Shaping a nanobody against a CdiI immunity protein

Our target was the CdiI immunity protein domain-containing protein from Roseimicrobium gellanilyticum.

Target sequence: MPRNMLTFRKDRWQGNGWPSIDIDPAEARYFPRLLAHLIATYGAAPTSVVETLDGYIADLTLLGTEVQVLLDTWTFSFAMPDESVRDRLLAELEQLPAEYFEDAASFSSDCFEAKFRRLAD

Starting nanobody, numbered sequentially along the chain: QVQLQESGGGLVQPGGSLRLSCAASGSDLSNVLMGWYRQAPGKQREPVAISISESDTVYAEPVKGRFTISRDNAQNKVYLQMNSLKPEDTAVYYCWLIDFELGLVSWGQGTQVTVSS

Structure prediction before any mutation:
């Protein structure tokens, strides 16, 4: 079995003061998978994606708030103004199966749904 | 410039099936997140299905087990097979994509699906 490739940490963006979730490693293949997770799980609405010099910035809305997702050579992170939404998203990410972002079955399996059904209670 | 054209919508009885198609032009689907949203009368748009790659797919809860998204990258098309249709599936279905190489988000014009006796 592959090892869990993603770790998530609480932080804050320096430029705008937004609470953030920092993600390691910063690899481009995980960027669309994170976006798909946010869209499918929270009904996130993507509004733009911008290619930067060495990465991407995507804007979405979810749970009534603005979210920005950043990927570059050294950084994979997303942030939003609402700290309680950040804390909820971080806690839910930490409960996902070890191979969630590696395994297609994790996106469409009962394991994915069971975790979010429990949190809705 | 990416253009999306949906087809395959129509009127169908409950329990029936439809297959929606979305033809993409101006985009190489190998670096594209694609999917379907729907909007029922008086409701907000909601996600239906997302194709991350030929093998990676995600479904919204109301359609799991009934709908299947697939893509044909050689033909630049994405499909939504809809089985066991219910009246609550009645909506305009929109194809959308995020093209990471071109740095853009694009939406189709929508195709009507009506499930009624």

Every structure and outcome here is a computed prediction, and none has been checked by experiment.

The first round paired Asp99Leu with Gly103Asp in the binder's CDR3, where both old residues only grazed the target's Val49. The variant showed a predicted loss of affinity, so the starting sequence remained the working design. Leu99 found no steady contact. Asp103 reached target Val50 and hydrogen-bonded to the backbone of Glu51, but it also brought a negative charge near that glutamate, and the repulsion may have outweighed the bond.

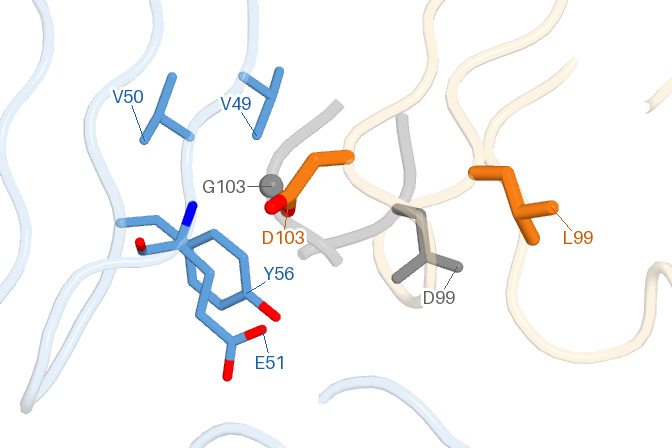
Gly103Asp and Asp99Leu near target Val49, Val50, Glu51 and Tyr56, with old side chains in gray, new ones in orange and target residues in blue. Only one of the repeated predictions is pictured each time, with dashes for its possible hydrogen bonds; the text goes by what most predictions agree on, which may be fewer bonds.

Round two tried Gly103Pro at that same lightly engaged position, together with Asn31Gly in CDR1, where the asparagine had no steady partner. Adding these to the binder was predicted to make binding tighter, and both were kept. Pro103 lay against target Val49, Val50, Glu51 and Tyr56, while Gly31 brushed Ser108 and Cys111. Backbone hydrogen bonds also appeared, from binder Ile52 to target Ser108 and from binder Phe100 to target Tyr56 and Lys115. Proline plausibly stiffened the loop and covered this patch without adding charge, though the glycine may have contributed too.

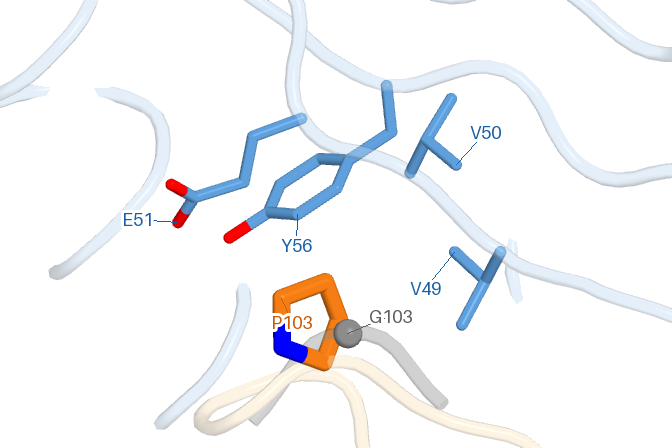
Gly103Pro beside target Val49, Val50, Glu51 and Tyr56, with the old binder laid onto the new pose.

Round three combined Val32Thr and Leu33Phe in CDR1 with Ile52Phe in CDR2. Val32 had grazed target Ser108, and Leu33 had skimmed the helix bearing Pro32, Leu35, Ala36 and Ile39. Ile52 had rested on target Arg33 and Ala36, besides bonding to Ser108. With these substitutions, the modelled binder held the target far more firmly, and all three entered the working design.

The pose shifted. Phe33 now packed against target Pro32, Ala36, Phe112 and Phe116, and Phe52 against Ala36, Ile39 and Ala40, while Thr32 just reached Lys115. Binder Gly31 gained a backbone hydrogen bond to that lysine and Phe100 reached target Phe116, although binder Ile50 lost its hold on Ala36 and Ala40. Alanines leave room on a helix face, and the broad rings probably filled it better than the aliphatic side chains had.

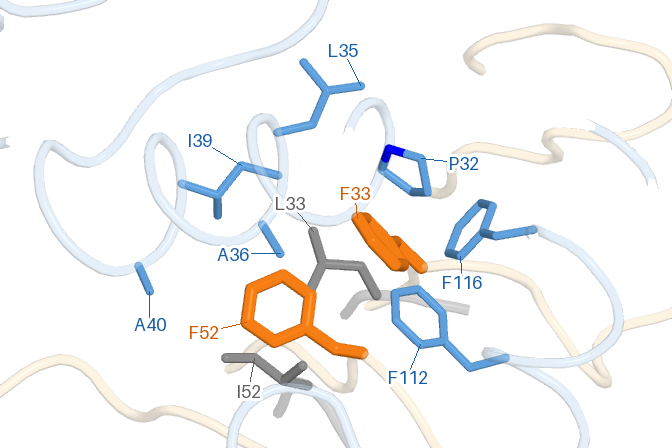
Ile52Phe and Leu33Phe among target Pro32, Leu35, Ala36, Ile39, Ala40, Phe112 and Phe116.

In round four came Ser30Met in CDR1, with Ser55Tyr and Asp56Gln in CDR2. The serines had lightly touched target Cys111 and Ser109, respectively, and Asp56 had lain against Phe107, bonding to its backbone. According to the prediction, the trio made the binder worse at holding the target, and it was dropped. Gln56 hydrogen-bonded to the backbone of target Ser106, Phe107 and Ser108, but Met30 and Tyr55 found no steady partners, and Gly31 lost its bond. Notice that extra hydrogen bonds did not ensure a better design, perhaps because the other new side chains added bulk with nothing to cover.

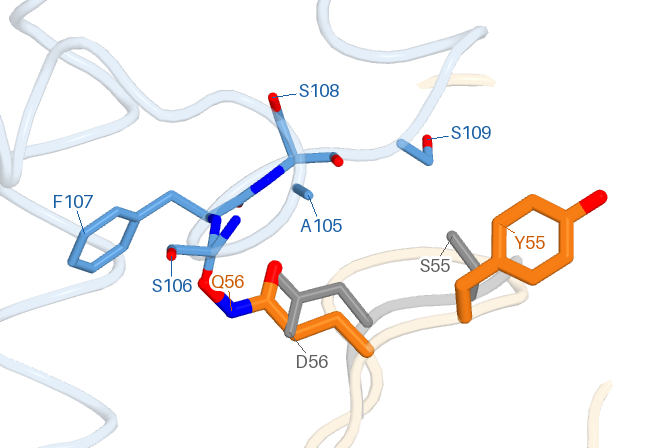
Asp56Gln and Ser55Tyr beside the target stretch from Ala105 to Ser109.

Round five made Phe33Ile and Asp56Val, replacing the ring on target Pro32, Ala36, Phe112 and Phe116 and the aspartate on Phe107. According to the structural model, the pair sharply decreased binding, and the working design stood. No reliable pose emerged, so there were no new contacts to read. Isoleucine may have been too short to span the ring's partners, but valine also removed a side chain capable of hydrogen bonding.

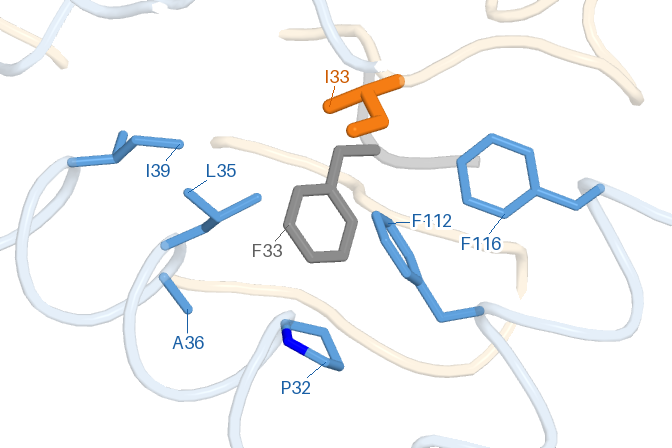
Phe33Ile with target Pro32, Leu35, Ala36, Ile39, Phe112 and Phe116.

Round six turned to CDR3 with Phe100Val and Val105Thr. Phe100 had nestled among target Phe31, Pro32, Leu35, Lys115 and Phe116, and Val105 had lain along Pro46, Thr47, Ser48 and Val49. On this prediction, the substitutions would make binding much weaker, and neither was kept. The binder could not be placed with confidence. Shrinking the ring would presumably leave a hydrophobic hollow, while threonine would put a hydroxyl where a methyl group had served.

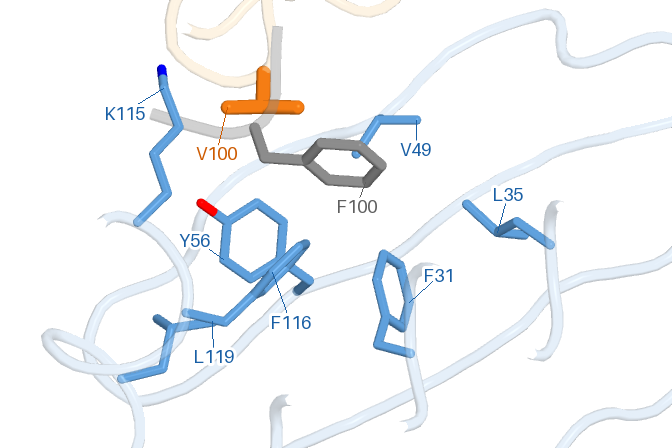
Phe100Val with target Phe31, Leu35, Val49, Tyr56, Lys115, Phe116 and Leu119.

Round seven introduced Gly31Lys and Phe33Pro, changing the glycine that bonded to target Lys115 and the ring between Ala36 and Phe112. This variant had a large predicted loss of affinity and was set aside. Lys31 touched target Cys111, Pro33 made no lasting contact, and binder Phe100 came away from target Phe31. The lost aromatic packing was a likely cause, though both substitutions also restricted the shapes CDR1 could adopt.

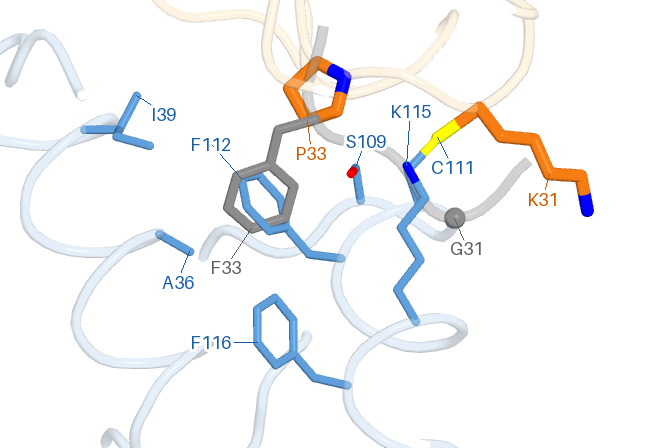
Phe33Pro and Gly31Lys near target Ala36, Ile39, Cys111, Phe112, Lys115 and Phe116.

Round eight brought Gly31Phe, Phe100Tyr and Glu101Asp. All three old residues had contacted target Lys115, with Phe100 also filling its hydrophobic site and Glu101 forming a salt bridge to Arg118. Adding these to the binder was expected to make binding much weaker, so they were discarded. Without a dependable pose, we could only guess why: a buried tyrosine hydroxyl, crowding at position 31, or an acid too short for the bridge.

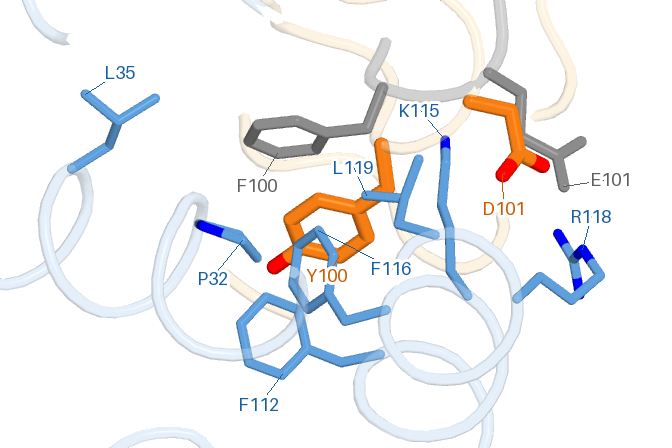
Phe100Tyr and Glu101Asp laid onto the earlier design's pose, near target Pro32, Leu35, Phe112, Lys115, Phe116 and Arg118.

Round nine restored three starting residues through Phe33Leu, Phe52Ile and Pro103Gly. The rings had covered the target helix around Ala36, and the proline had covered Val49 to Glu51 and Tyr56. With these reversions, the binder was predicted to hold the target far less firmly, and they were rejected. The pose moved: Leu33 merely skimmed the helix, Ile52 returned to target Arg33 and Ala36, and Gly103 only grazed Val49. Binder Tyr37, Pro47 and Ile50 picked up helix contacts, evidently too little to compensate. Since Gly31 and Thr32 were still present, this supported the two rings and the proline as a group.

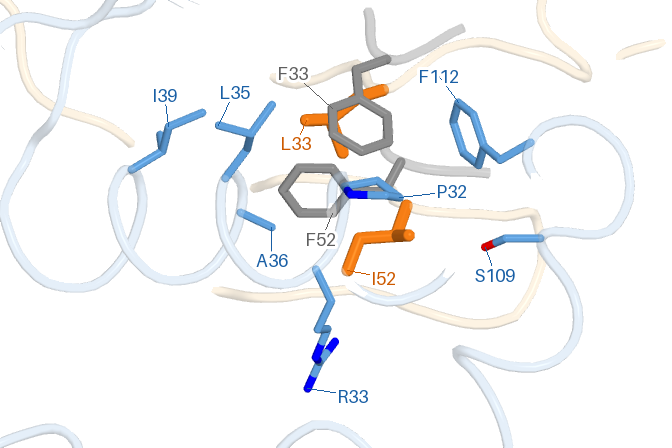
Phe33Leu and Phe52Ile near target Pro32, Arg33, Leu35, Ala36, Ile39 and Phe112.

Round ten tested Phe52Leu and Glu101Asp. The ring had spanned target Ala36, Ile39 and Ala40, and the glutamate had met Lys115 and Arg118. According to the prediction, this left the binder worse at holding the target, so the working design was unchanged. Leu52 touched only Ala36. Asp101 made a backbone hydrogen bond to Lys115 but no salt bridge, and Gly31 lost its bond. Both replacements seemed to lack the reach of the originals.

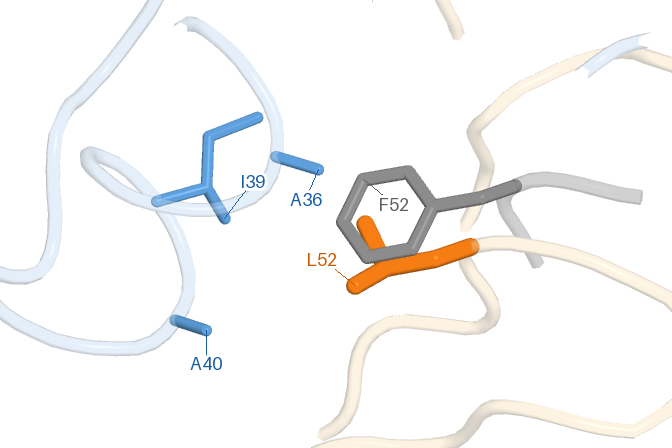
Phe52Leu against target Ala36, Ile39 and Ala40.

In round eleven, Gly31Gln and Ser55Pro replaced the glycine bonded to target Lys115 and the serine brushing Ser109. According to the structural model, they decreased binding, and neither was carried forward. Gln31 rested on target Cys111, and Pro55 had no steady contact. Binder Phe100 lost target Phe116, while Glu101 traded its salt bridge for a backbone bond to Lys115. A side chain at 31 may have nudged this edge of the interface apart, although the proline could also have disturbed CDR2.

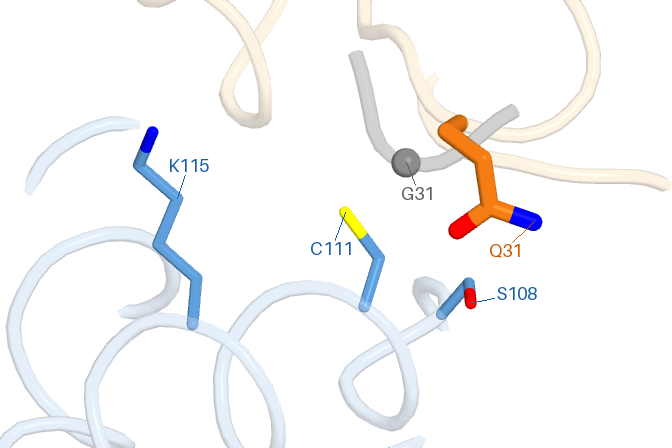
Gly31Gln near target Ser108, Cys111 and Lys115.

Round twelve made Trp96Tyr, Phe100Ala and Pro103Tyr in CDR3. Trp96 had packed on target Ile39 and Pro46, Phe100 in the site around Leu35, and Pro103 on the patch around Val50. On this prediction, binding would be far weaker, and the variant was dropped. It gave no trustworthy pose. Alanine removed the ring at 100 entirely, but with three packing residues altered, the cause could not be isolated.

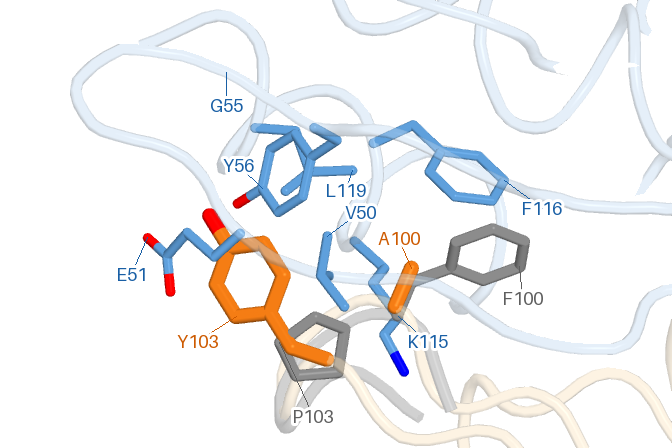
Pro103Tyr and Phe100Ala laid onto the earlier design's pose, near target Val50, Glu51, Tyr56, Lys115 and Phe116.

Round thirteen paired Asp56Tyr with Leu104Val. The aspartate had bonded to and packed against target Phe107, while the leucine, in CDR3, had only grazed Val49. The variant showed a predicted gain in affinity and became the working design. The binder's new Tyr56 lay against target Ser106, Val104 still grazed Val49, and Gly31 lost its bond to Lys115, which was therefore dispensable. The contacts did not readily explain the gain, though an uncharged ring may have been easier to bury than an aspartate.

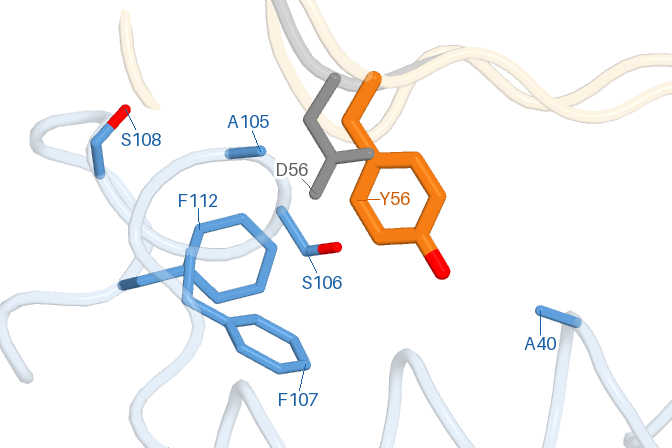
Asp56Tyr near target Ala40, Ser106, Phe107, Ser108 and Phe112.

Round fourteen applied Phe33Leu, Phe52Met and Phe100Asn to the three rings that together covered the target helix from Phe31 to Ala40 and reached Phe112 and Phe116. Adding these was predicted to make binding much weaker, and they were not kept. No convincing pose was found. Leucine and methionine preserved hydrophobicity without the flat shape, and asparagine preserved neither, so much of the interface's core was probably lost.

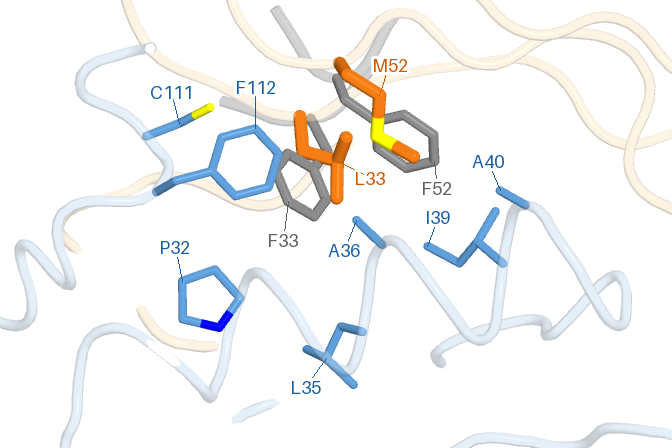
Phe52Met and Phe33Leu laid onto the earlier design's pose, near target Pro32, Leu35, Ala36, Ile39, Ala40 and Phe112.

Round fifteen combined Phe33Tyr, Val104Phe and Val105Ala. Phe33 had touched target Pro32, Ala36 and Phe112, Val104 had brushed Val49, and Val105 had lain along Pro46 to Val49. With these, the modelled binder held the target much less firmly, and the working design stayed. Tyr33 hydrogen-bonded to the backbone of target Pro32 and Phe107 but left Phe112. Phe104 gained nothing, and Ala105 hardly reached its strand. Binder Pro103 also lost target Val49, and framework Trp107 lost Ala45. The hydroxyl may have redirected the ring while the alanine loosened the grip on the strand.

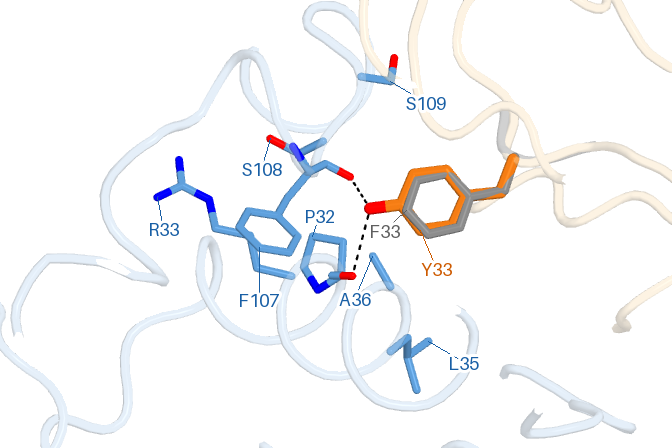
Phe33Tyr near target Pro32, Arg33, Leu35, Ala36, Phe107 and Ser108.

Round sixteen tried Tyr56Asn and Trp96Gln, replacing the binder's rings on target Ser106 and on Ile39 and Pro46. According to the prediction, these made the binder far worse at holding the target, and they were rejected. The pose shifted. Asn56 still touched Ser106, but Gln96 exchanged its predecessor's packing for a hydrogen bond to the Pro46 backbone. Binder Phe33 lost target Phe112, which Phe100 picked up, and Trp107 lost Ala45. A polar bond was probably a poor substitute for tryptophan's broad surface, though the asparagine may have cost something too.

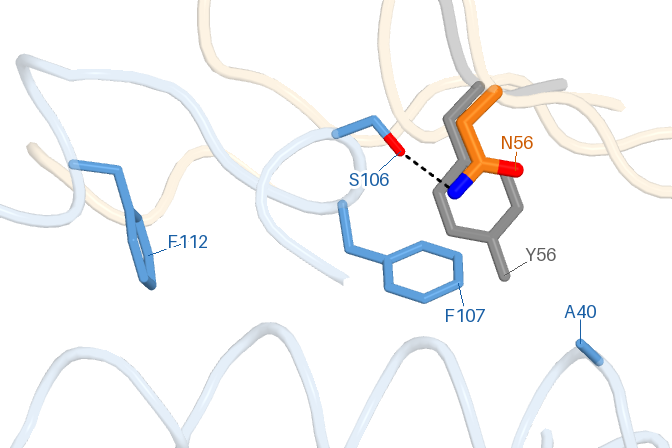
Tyr56Asn near target Ala40, Ser106, Phe107 and Phe112.

The best design overall was thus the one from round thirteen, carrying Asn31Gly, Val32Thr, Leu33Phe, Ile52Phe, Asp56Tyr, Gly103Pro and Leu104Val. It was predicted to bind far better than the start, with a confidently modelled interface.

Its sequence was: QVQLQESGGGLVQPGGSLRLSCAASGSDLSGTFMGWYRQAPGKQREPVAISFSESYTVYAEPVKGRFTISRDNAQNKVYLQMNSLKPEDTAVYYCWLIDFELPVVSWGQGTQVTVSS

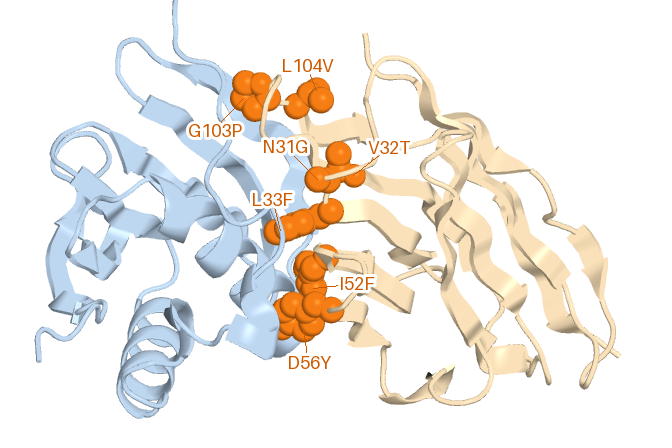
The whole final complex, with the target in pale blue, the binder in pale orange and side chains that differ from the start as orange spheres.

So what did this target want? Remembering that substitutions always came in groups, the predictions favored a broad hydrophobic cover over its helix from Phe31 to Ala40. That meant phenylalanine at binder positions 33, 52 and 100, with 33 also reaching target Phe112 and 100 reaching Phe116. Binder Trp96 bridged target Ile39 and Pro46, while compact, nonpolar Pro103 and Val105 covered the strand from Pro46 to Glu51. Framework Tyr37 and Trp107 added hydrogen bonds to the target backbone. At the edges, the predictions favored binder glycine at 31, tyrosine at 56 alongside valine at 104, and the longer acid, glutamate, at 101.

They disfavored variants that shrank the core rings or gave them hydroxyls, trimmed Val105, placed an acid beside target Glu51, or added bulk with no partner to meet. Throughout, well-fitted nonpolar packing was a better guide to predicted binding than extra hydrogen bonds.